The target is a DUF3102 domain-containing protein from Leptospira.

Target sequence: MGRFDSLTGKRPGSQKENSPLSYQDQKVRMIINLHESVIGGMKNVLQNAMALGEELHKIKENIGHGNWIPWIEKNLPFSERSARNYISIYKNRDSLNRQPIADLKSAIKFISAGSQDEKEINPKESFDPRMLFKKHYKGERLNLKERTVLKDFLTKEKEKILSKTKKRIGEIEKVLSDL

Starting binder sequence: DEPFLTEQQFHILDQLANILAEGIERMERAGEEDTEMYKNAVENFEYVMALLFRYLSQKEEIERRRAQ

A model of the two together, with the target as the first chain:
């Protein structure tokens, strides 16, 4: 059912732009739907991320650099950093098998099938637990990913210490039993 | 004797982890922790992070064996 106000144009300054603006609204809706499928979906996560990255890449090339960040902030429910991540996933799509992926768990089997075009693309210093421990010790806030990395490292270090202690105690007990 | 992922595959999954983490944090600030979308995002994020940790552990072990 069409809106009566949009047809009559009684409101001053209510002008419809030409078809590029309507086309852009359709693209924005599609990008938001793909984003929701990536963050909340159980199926086709990587494929949806690639499709989203492709659409963002097209928009970025047509909109101009100085207008890109304002456009994202106005139109999308995610940051420019996430937009860069989506575009990067698309640009590196050759490393992913293009076969359909039923869920996120299946995506790893396709990736592990191997790519011979390995390149060091952007090593992440944010996986360095010593740097993250120093950051935390200084009282700096860690984001979710950084906290997850540091927690995993510390949990593994704790388990190593417990294992070595159990072995040492067992050695001592064996000697005591012989006395 | 090699990690189960290539470096390029690791990078792609790392980018996905960044996207998931931001989404989770936004939903937490919005008080949306009880939604299905949030629960799926946390599950996906934990799964992706586990894969990244497995790769890093394997790479560390391989380098340790070659250095010793």
């Amino acid at each position: 059912m069409g809106r009566f106000d949009s047809l009559t144009g009684k409101r001053p300054g209510s002008q419809k732009e030409n078809s590029p603006l309507s086309y852009q609204d359709q693209k924005v809706r599609m990008i938001i739907n793909l984003h929701e499928s990536v963050i909340g979906g159980m199926k086709n996560v990587l494929q949806n991320a690639m499709a989203l990255g492709e659409e963002l890449h097209k928009i970025k090339e047509n909109i101009g650099h100085g207008n890109w960040i304002p456009w994202i902030e106005k139109n999308l429910p995610f940051s420019e950093r996430s937009a860069r991540n989506y575009i990067s996933i698309y640009k590196n799509r050759d490393s992913l098998n293009r076969q359909p992926i039923a869920d996120l768990k299946s995506a790893i089997k396709f990736i592990s099938a191997g790519s011979q075009d390995e390149k060091e693309i952007n090593p992440k210093e944010s996986f360095d637990p010593r740097m993250l421990f120093k950051k935390h010790y200084k009282g700096e806030r860690l984001n979710l990913k950084e906290r997850t990395v540091l927690k995993d490292f510390l949990t593994k270090e704790k388990e190593k210490i417990l294992s070595k202690t159990k072995k040492r105690i067992g050695e001592i007990e064996k000697v005591l039993s012989d006395l | 004797d090699e990690p189960f992922l290539t470096e390029q595959q690791f990078h792609i999954l790392d980018q996905l982890a960044n996207i998931l983490a931001e989404g989770i944090e936004r939903m937490e600030r919005a008080g949306e922790e009880d939604t299905e979308m949030y629960k799926n995002a946390v599950e996906n994020f934990e799964y992706v992070m586990a894969l990244l940790f497995r790769y890093l552990s394997q790479k560390e072990e391989i380098e340790r064996r070659r250095a010793q």

All structures and binding outcomes here are computational predictions, and none has been measured.

Under the binder changes Leu13Ser and Met49Gln, predicted affinity for the target goes down. In the parent sequence, Leu13 rests against the target's Ile108, and Met49 against its Lys145 and Thr148. Both replacements are polar and probably cover these surfaces less well, but the variant cannot be placed reliably, and neither change is tested alone.

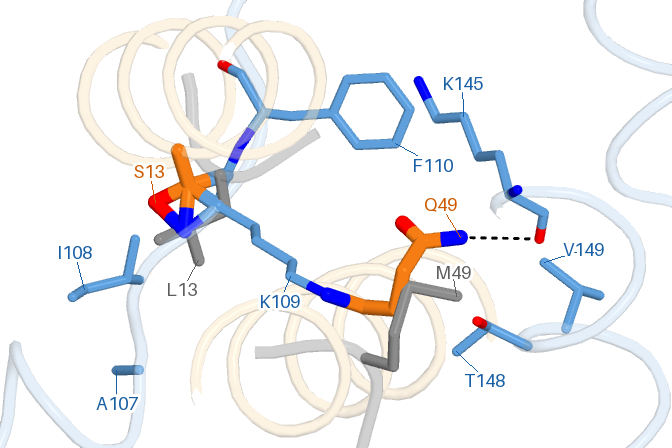
Leu13Ser and Met49Gln near the target's Ile108, Lys145 and Thr148, with old side chains gray, new ones orange and target residues blue. Throughout, dashed lines are the polar contacts of just the one model drawn; the text counts only contacts that most of the models share.

For Ala41Gln with Leu52Ile, the model expects binding to fall. The binder's Ala41 makes a backbone hydrogen bond with target Ile39, and its Leu52 lies against target Phe127. Such a close backbone approach may leave little room for glutamine, though the variant's position is too uncertain to confirm this.

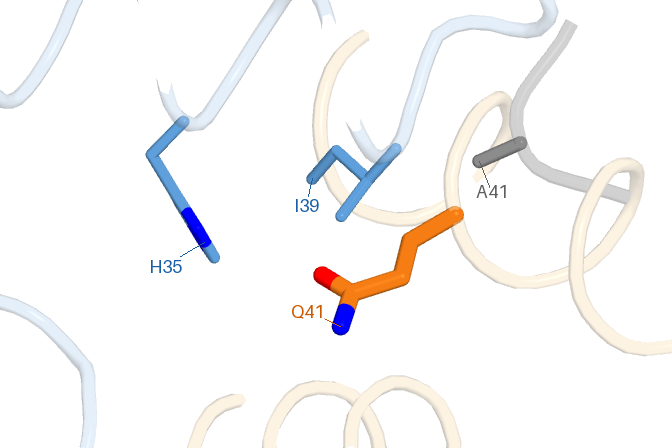
Ala41Gln beside the target's His35 and Ile39.

Carrying Arg26Ile, the binder forms a predicted interaction that roughly matches that of the parent sequence, which is retained. Arg26 hydrogen-bonds to the backbone of target Pro77 and leans on the neighboring Phe78. Isoleucine cannot make that side-chain bond and only grazes this loop, so the arginine's contacts appear dispensable.

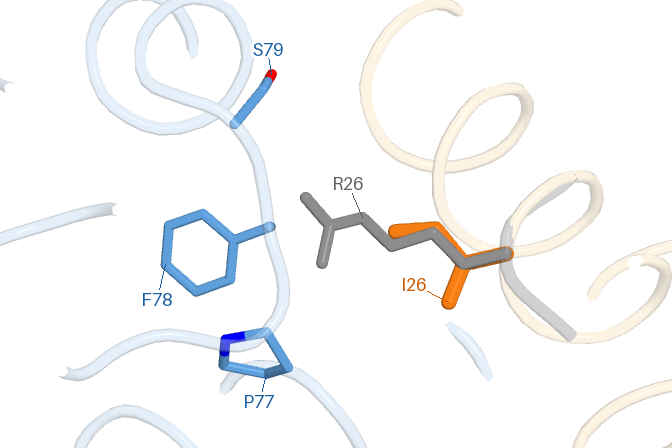
Arg26Ile beside the target's Pro77, Phe78 and Ser79.

With Phe45Ile and Val48Ala, modelled binding suffers greatly. On the binder's second helix, Phe45 covers the target's Leu144, Lys145 and Thr148, while Val48 meets its Leu104. Both replacements stay nonpolar but are smaller, suggesting that side-chain volume matters here. No dependable arrangement emerges to show which loss counts more.

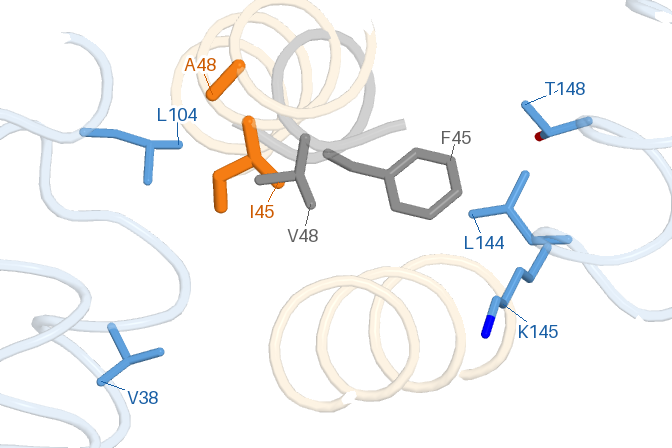
Phe45Ile and Val48Ala, laid onto the earlier design's pose, near the target's Leu104, Leu144, Lys145 and Thr148.

The Glu25Asp, Ala41Glu and Phe53Trp variant, set against the parent sequence, is predicted to be a weaker binder. The binder's Glu25 hydrogen-bonds to the backbone of target Leu144, and its Phe53 sits against target Thr148, Val149 and Asp152. Aspartate may fall short of that backbone, or glutamate and tryptophan may crowd their sites. The model cannot settle where this variant sits.

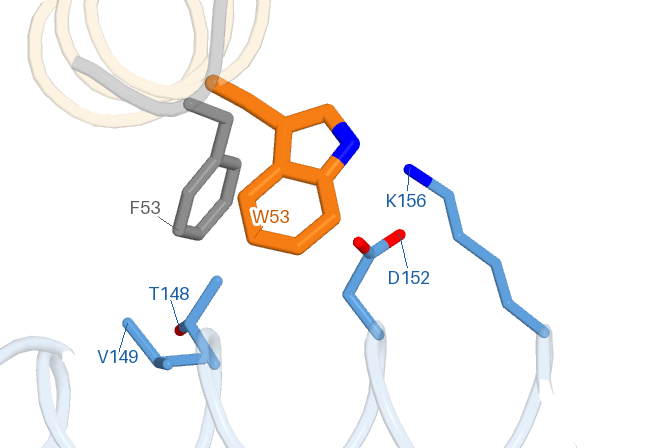
Phe53Trp near the target's Thr148, Val149 and Asp152.

The predicted binding outlook for Leu16Val, Glu25Gln and Ala41Val is negative. Leu16, on the binder's first helix, reaches the target's Val45, which a shorter valine might miss. Glutamine removes the charge at binder position 25, and position 41 again grows beside target Ile39. With the complex poorly defined, these remain possible causes only.

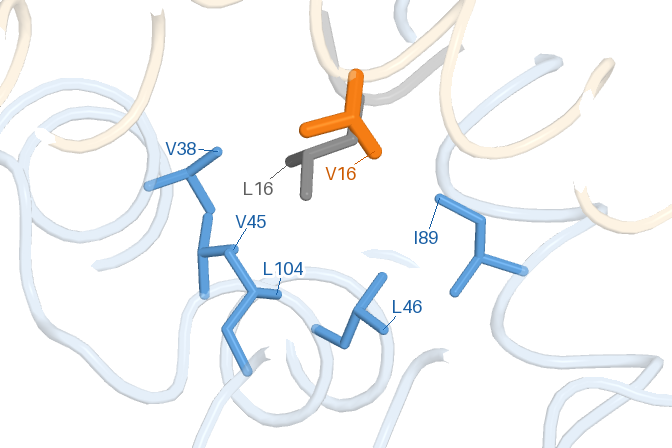
Leu16Val near the target's Val38, Val45 and Leu46.

Under Ala41Gly and Leu56Met, predicted affinity holds steady, and the parent sequence stays. Glycine keeps the bond to target Ile39, as a backbone interaction needs no side chain. Met56 loses the leucine's contact with target Phe127, and the binder's Met37 slips off target Ile39, apparently at little net cost.

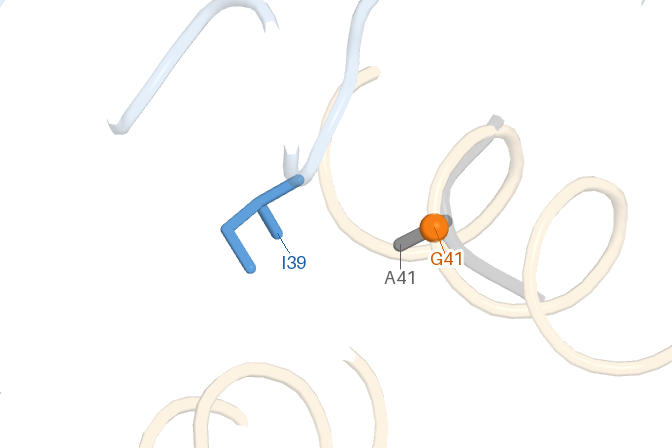
Ala41Gly beside the target's Ile39.

For His11Val with Ala41Gly, the model expects binding to hold. Valine settles against the target's Ile121, which histidine only brushed, and glycine again preserves its backbone bond. Elsewhere, the binder's Glu7, Gln9 and Glu25 gain contacts with target Ile121, Ser95 and Asn143, respectively. Extra contacts do not guarantee a better prediction, and these changes are left behind.

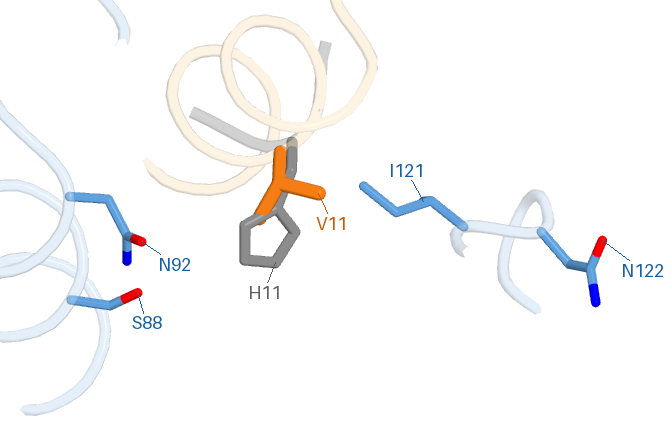
His11Val near the target's Asn92 and Ile121.

Carrying Ile19Val, Tyr47Phe and Phe53Lys, the binder is expected to interact more weakly than the parent sequence. Its Ile19 nestles among the target's Ser82, Asn85 and Tyr86, and its Tyr47 lies along target Leu104 and Lys105. The changes trim the first side chain, remove a hydroxyl from the second and put a charge where Phe53 met target Val149. Any could contribute, and the new contacts cannot be established.

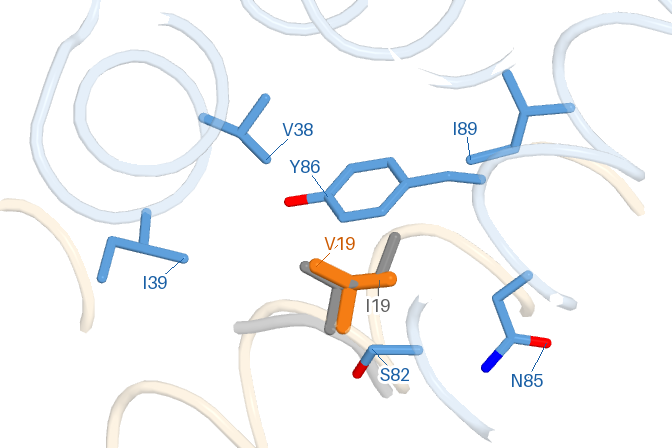
Ile19Val among the target's Ser82, Asn85 and Tyr86.

With Ile19Met, Glu25Trp and Tyr47Glu, predicted binding suffers, and the binder's placement is again uncertain. Flexible methionine may fit against target Tyr86 less snugly than branched isoleucine. Tryptophan brings a bulky ring to target Leu144, while glutamate removes the ring beside target Leu104. Both replacements of Ile19 accompany weaker predictions, but always alongside other changes.

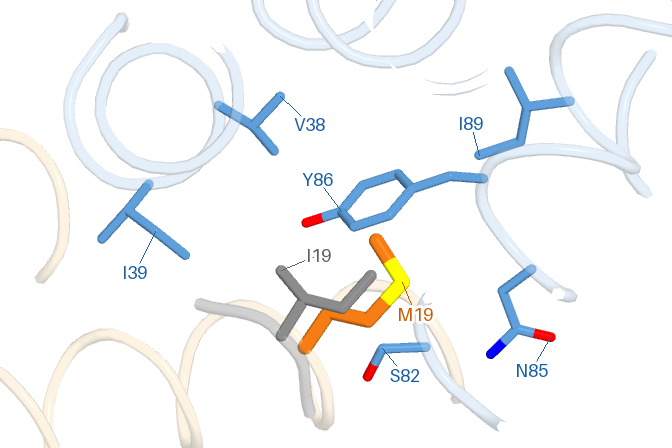
Ile19Met among the target's Ser82, Asn85, Tyr86 and Ile89.

The Leu51Glu variant is predicted to be a far stronger binder, and it becomes the parent sequence. Glutamate lies against the target's Ile108, just as leucine did. Elsewhere, the binder's Gln8 gains a hydrogen bond to target Ser95, its Gln9 also meets that serine, and its Tyr47 reaches target Ile108. Better seating of the helices may be responsible, but the contacts at position 51 do not explain so large a gain.

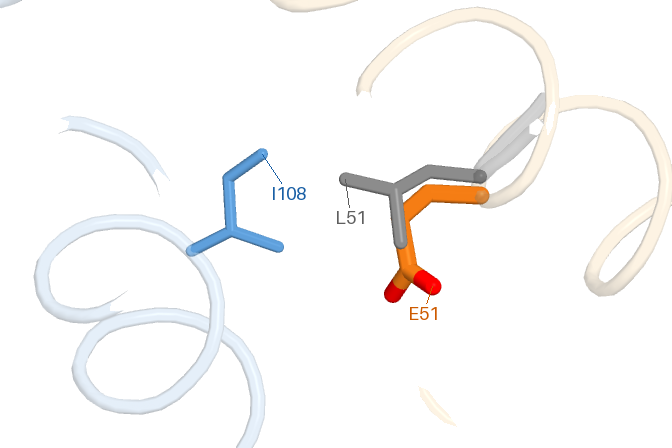
Leu51Glu beside the target's Ile108.

The predicted binding outlook for Gln15Leu with Asn18Asp is positive, and both are carried forward. Leucine keeps the glutamine's contacts with target Asn85 and Ile89 and adds target Ser88. Where Asn18 hydrogen-bonded to target Lys145, aspartate forms salt bridges with both that lysine and target Arg81. Nonpolar contact with an isoleucine and a negative charge between basic residues are both plausible benefits, though their shares cannot be separated.

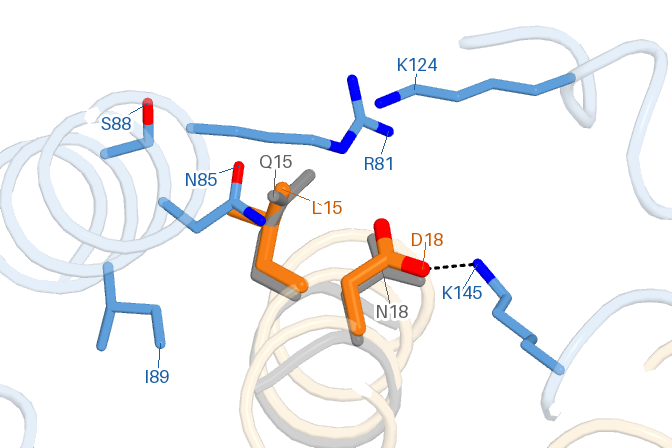
Gln15Leu and Asn18Asp near the target's Arg81, Asn85, Ser88, Ile89 and Lys145.

Under Ala21Leu, predicted affinity holds steady, so the parent sequence is unchanged. Alanine touches the target's Leu144, whereas leucine meets its Met131 and Lys134 as the binder shifts. The binder's Leu16 gains target Leu46, but its Glu7 leaves target Ile121 and its Gln9 leaves target Ile111. The gains and losses may simply cancel.

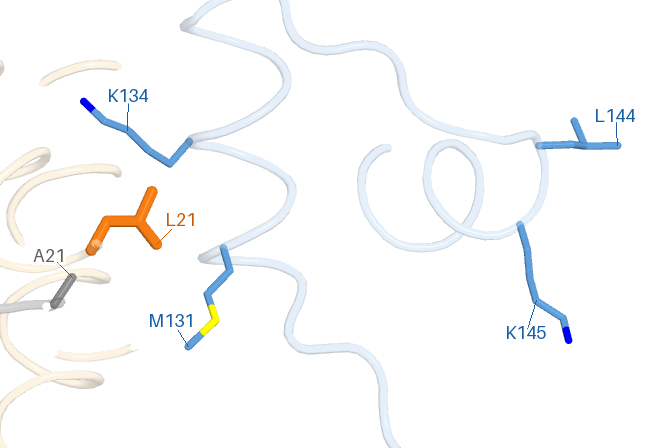
Ala21Leu near the target's Met131, Lys134 and Leu144.

For His11Lys with Met37Leu, the model expects binding to fall. His11 only skims the target's Lys124, while the new lysine forms a salt bridge with target Asp117. Leu37 keeps the methionine's contacts with target Glu36 and Ile39. The binder's Asn40 loses target Met42, but its Arg26, Ala41 and Asn44 all gain contacts, so the decline has no clear structural explanation.

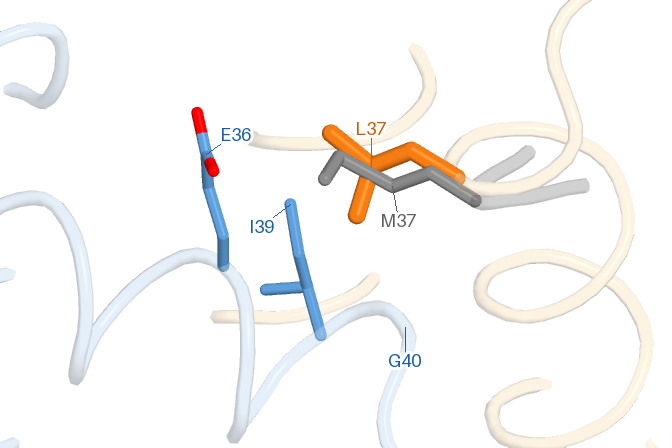
Met37Leu beside the target's Glu36, Ile39 and Gly40.

Carrying Asn40Gln and Tyr47Glu, the binder forms a predicted interaction on a par with that of the parent sequence, which stays. Gln40 still touches the target's Gly40 and Met42 but loses the hydrogen bond to that glycine's backbone. Glu47 gives up most of the tyrosine's contact with target Leu104, Lys105 and Ile108. A new bond from the binder's Asn44 to the backbone of target Ile39 may compensate.

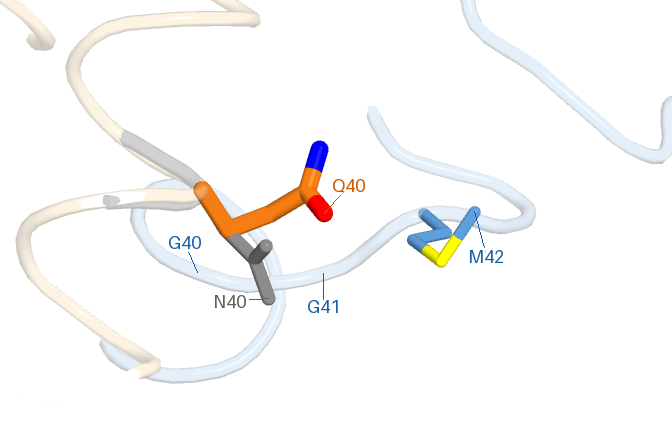
Asn40Gln beside the target's Gly40, Gly41 and Met42.

With Gln8Ala, Ala21Leu and Asn44Lys, predicted binding improves, and all three enter the parent sequence. Asn44 hydrogen-bonded to the backbone of target Gly41 and touched target Leu104. Lysine instead bonds to the backbones of target Val38, Ile39 and Gly41 while lying against target Met42 and Val45. A target helix ends here, and its exposed carbonyl oxygens should suit a positively charged hydrogen-bond donor.

The binder's Ala8 largely gives up the glutamine's contacts with target Ser95 and Glu118. Its Leu21 now stays on target Leu144, though its Glu25 loses the backbone bond there. Since Ala21Leu alone was neutral, the lysine is an appealing explanation, but this step does not isolate it.

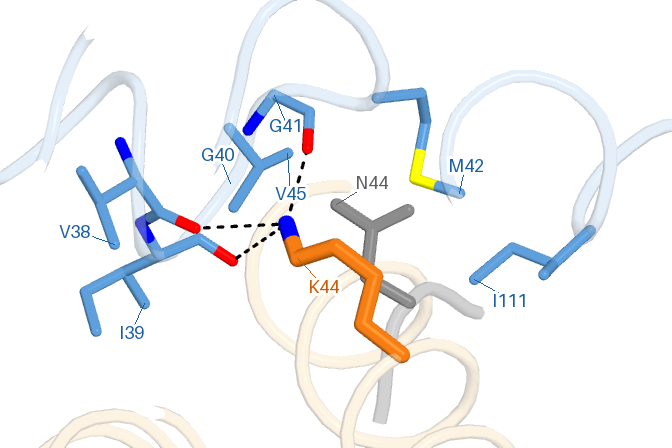
Asn44Lys near the target's Val38, Ile39, Gly41, Met42 and Val45.

The Ala17Gly, Ile24Val and Met49Lys variant is predicted to be a far weaker binder than the parent sequence, and it has no well-defined placement. The binder's Ala17 has no lasting target contact, but glycine could loosen its helix, and its Ile24 only just reaches target Leu144. Met49 rests against target Lys145, where another lysine could be repelled. Both variants that make position 49 polar fare worse, although each carries other changes.

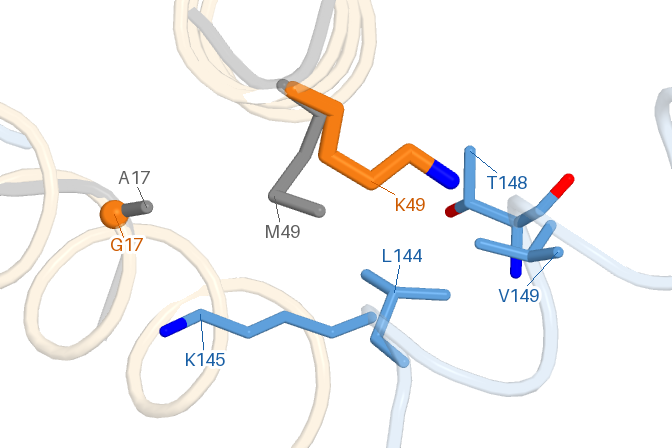
Met49Lys and Ala17Gly, laid onto the earlier design's pose, near the target's Leu144, Lys145 and Thr148.

The predicted binding outlook for Lys44Tyr is strongly negative. Tyrosine touches the target's Gly41, Val45 and Ile108 but makes none of the lysine's backbone hydrogen bonds. The binder shifts, and its Met37, Asn40 and Ala41 lose contacts with target Gly40, Met42 and Ile39, respectively, although Met37 picks up target Ile39. This single change suggests that the lysine anchors the loop in a way an aromatic ring cannot.

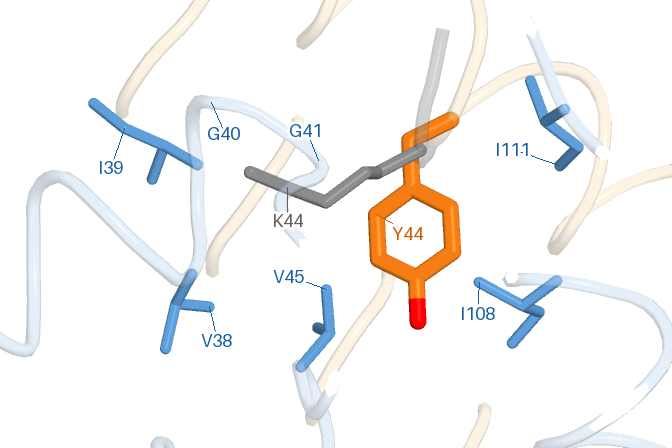
Lys44Tyr near the target's Val38, Ile39, Gly41, Val45 and Ile108.

The best design overall carries Gln8Ala, Gln15Leu, Asn18Asp, Ala21Leu, Asn44Lys and Leu51Glu. It is predicted to bind far better than the starting binder, and its interface is modelled with confidence.

Final binder sequence: DEPFLTEAQFHILDLLADILLEGIERMERAGEEDTEMYKNAVEKFEYVMAELFRYLSQKEEIERRRAQ

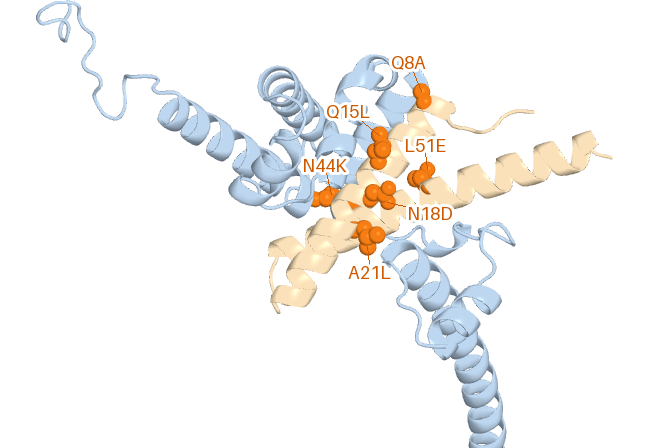
The whole final complex, with the target pale blue, the binder pale orange and side chains that differ from the start as orange spheres.

On the binder's first helix, the predictions favor nonpolar side chains at positions 12, 13, 15, 16, 19 and 20, covering the target's Ile39, Val45, Tyr86, Ile89, Leu96 and Ile108. Beside them, the binder's Asp14 and Asp18 supply negative charge to target Lys145, with Asp18 also reaching target Arg81. The binder's Glu22 hydrogen-bonds to target Ser79 and Ser82. Of these, positions 12, 14, 20 and 22 are never varied, so their roles rest on modelled contacts alone.

On the second helix, the predictions favor lysine at position 44 to engage the target backbone from Val38 to Gly41, with a small residue at binder position 41. They also favor keeping the binder's large nonpolar Phe45, Met49 and Phe53 against target Leu144, Lys145 and Val149. Glutamate is strongly preferred to leucine at binder position 51, for reasons the contacts leave unclear, while positions 26, 47 and 56 appear more tolerant.

The clearest thing to avoid is tyrosine in place of the binder's Lys44. With less certainty, because the changes come in groups, the predictions also argue against enlarging position 41, shrinking the nonpolar residues at 16, 19, 45 and 48, or making 13 and 49 polar.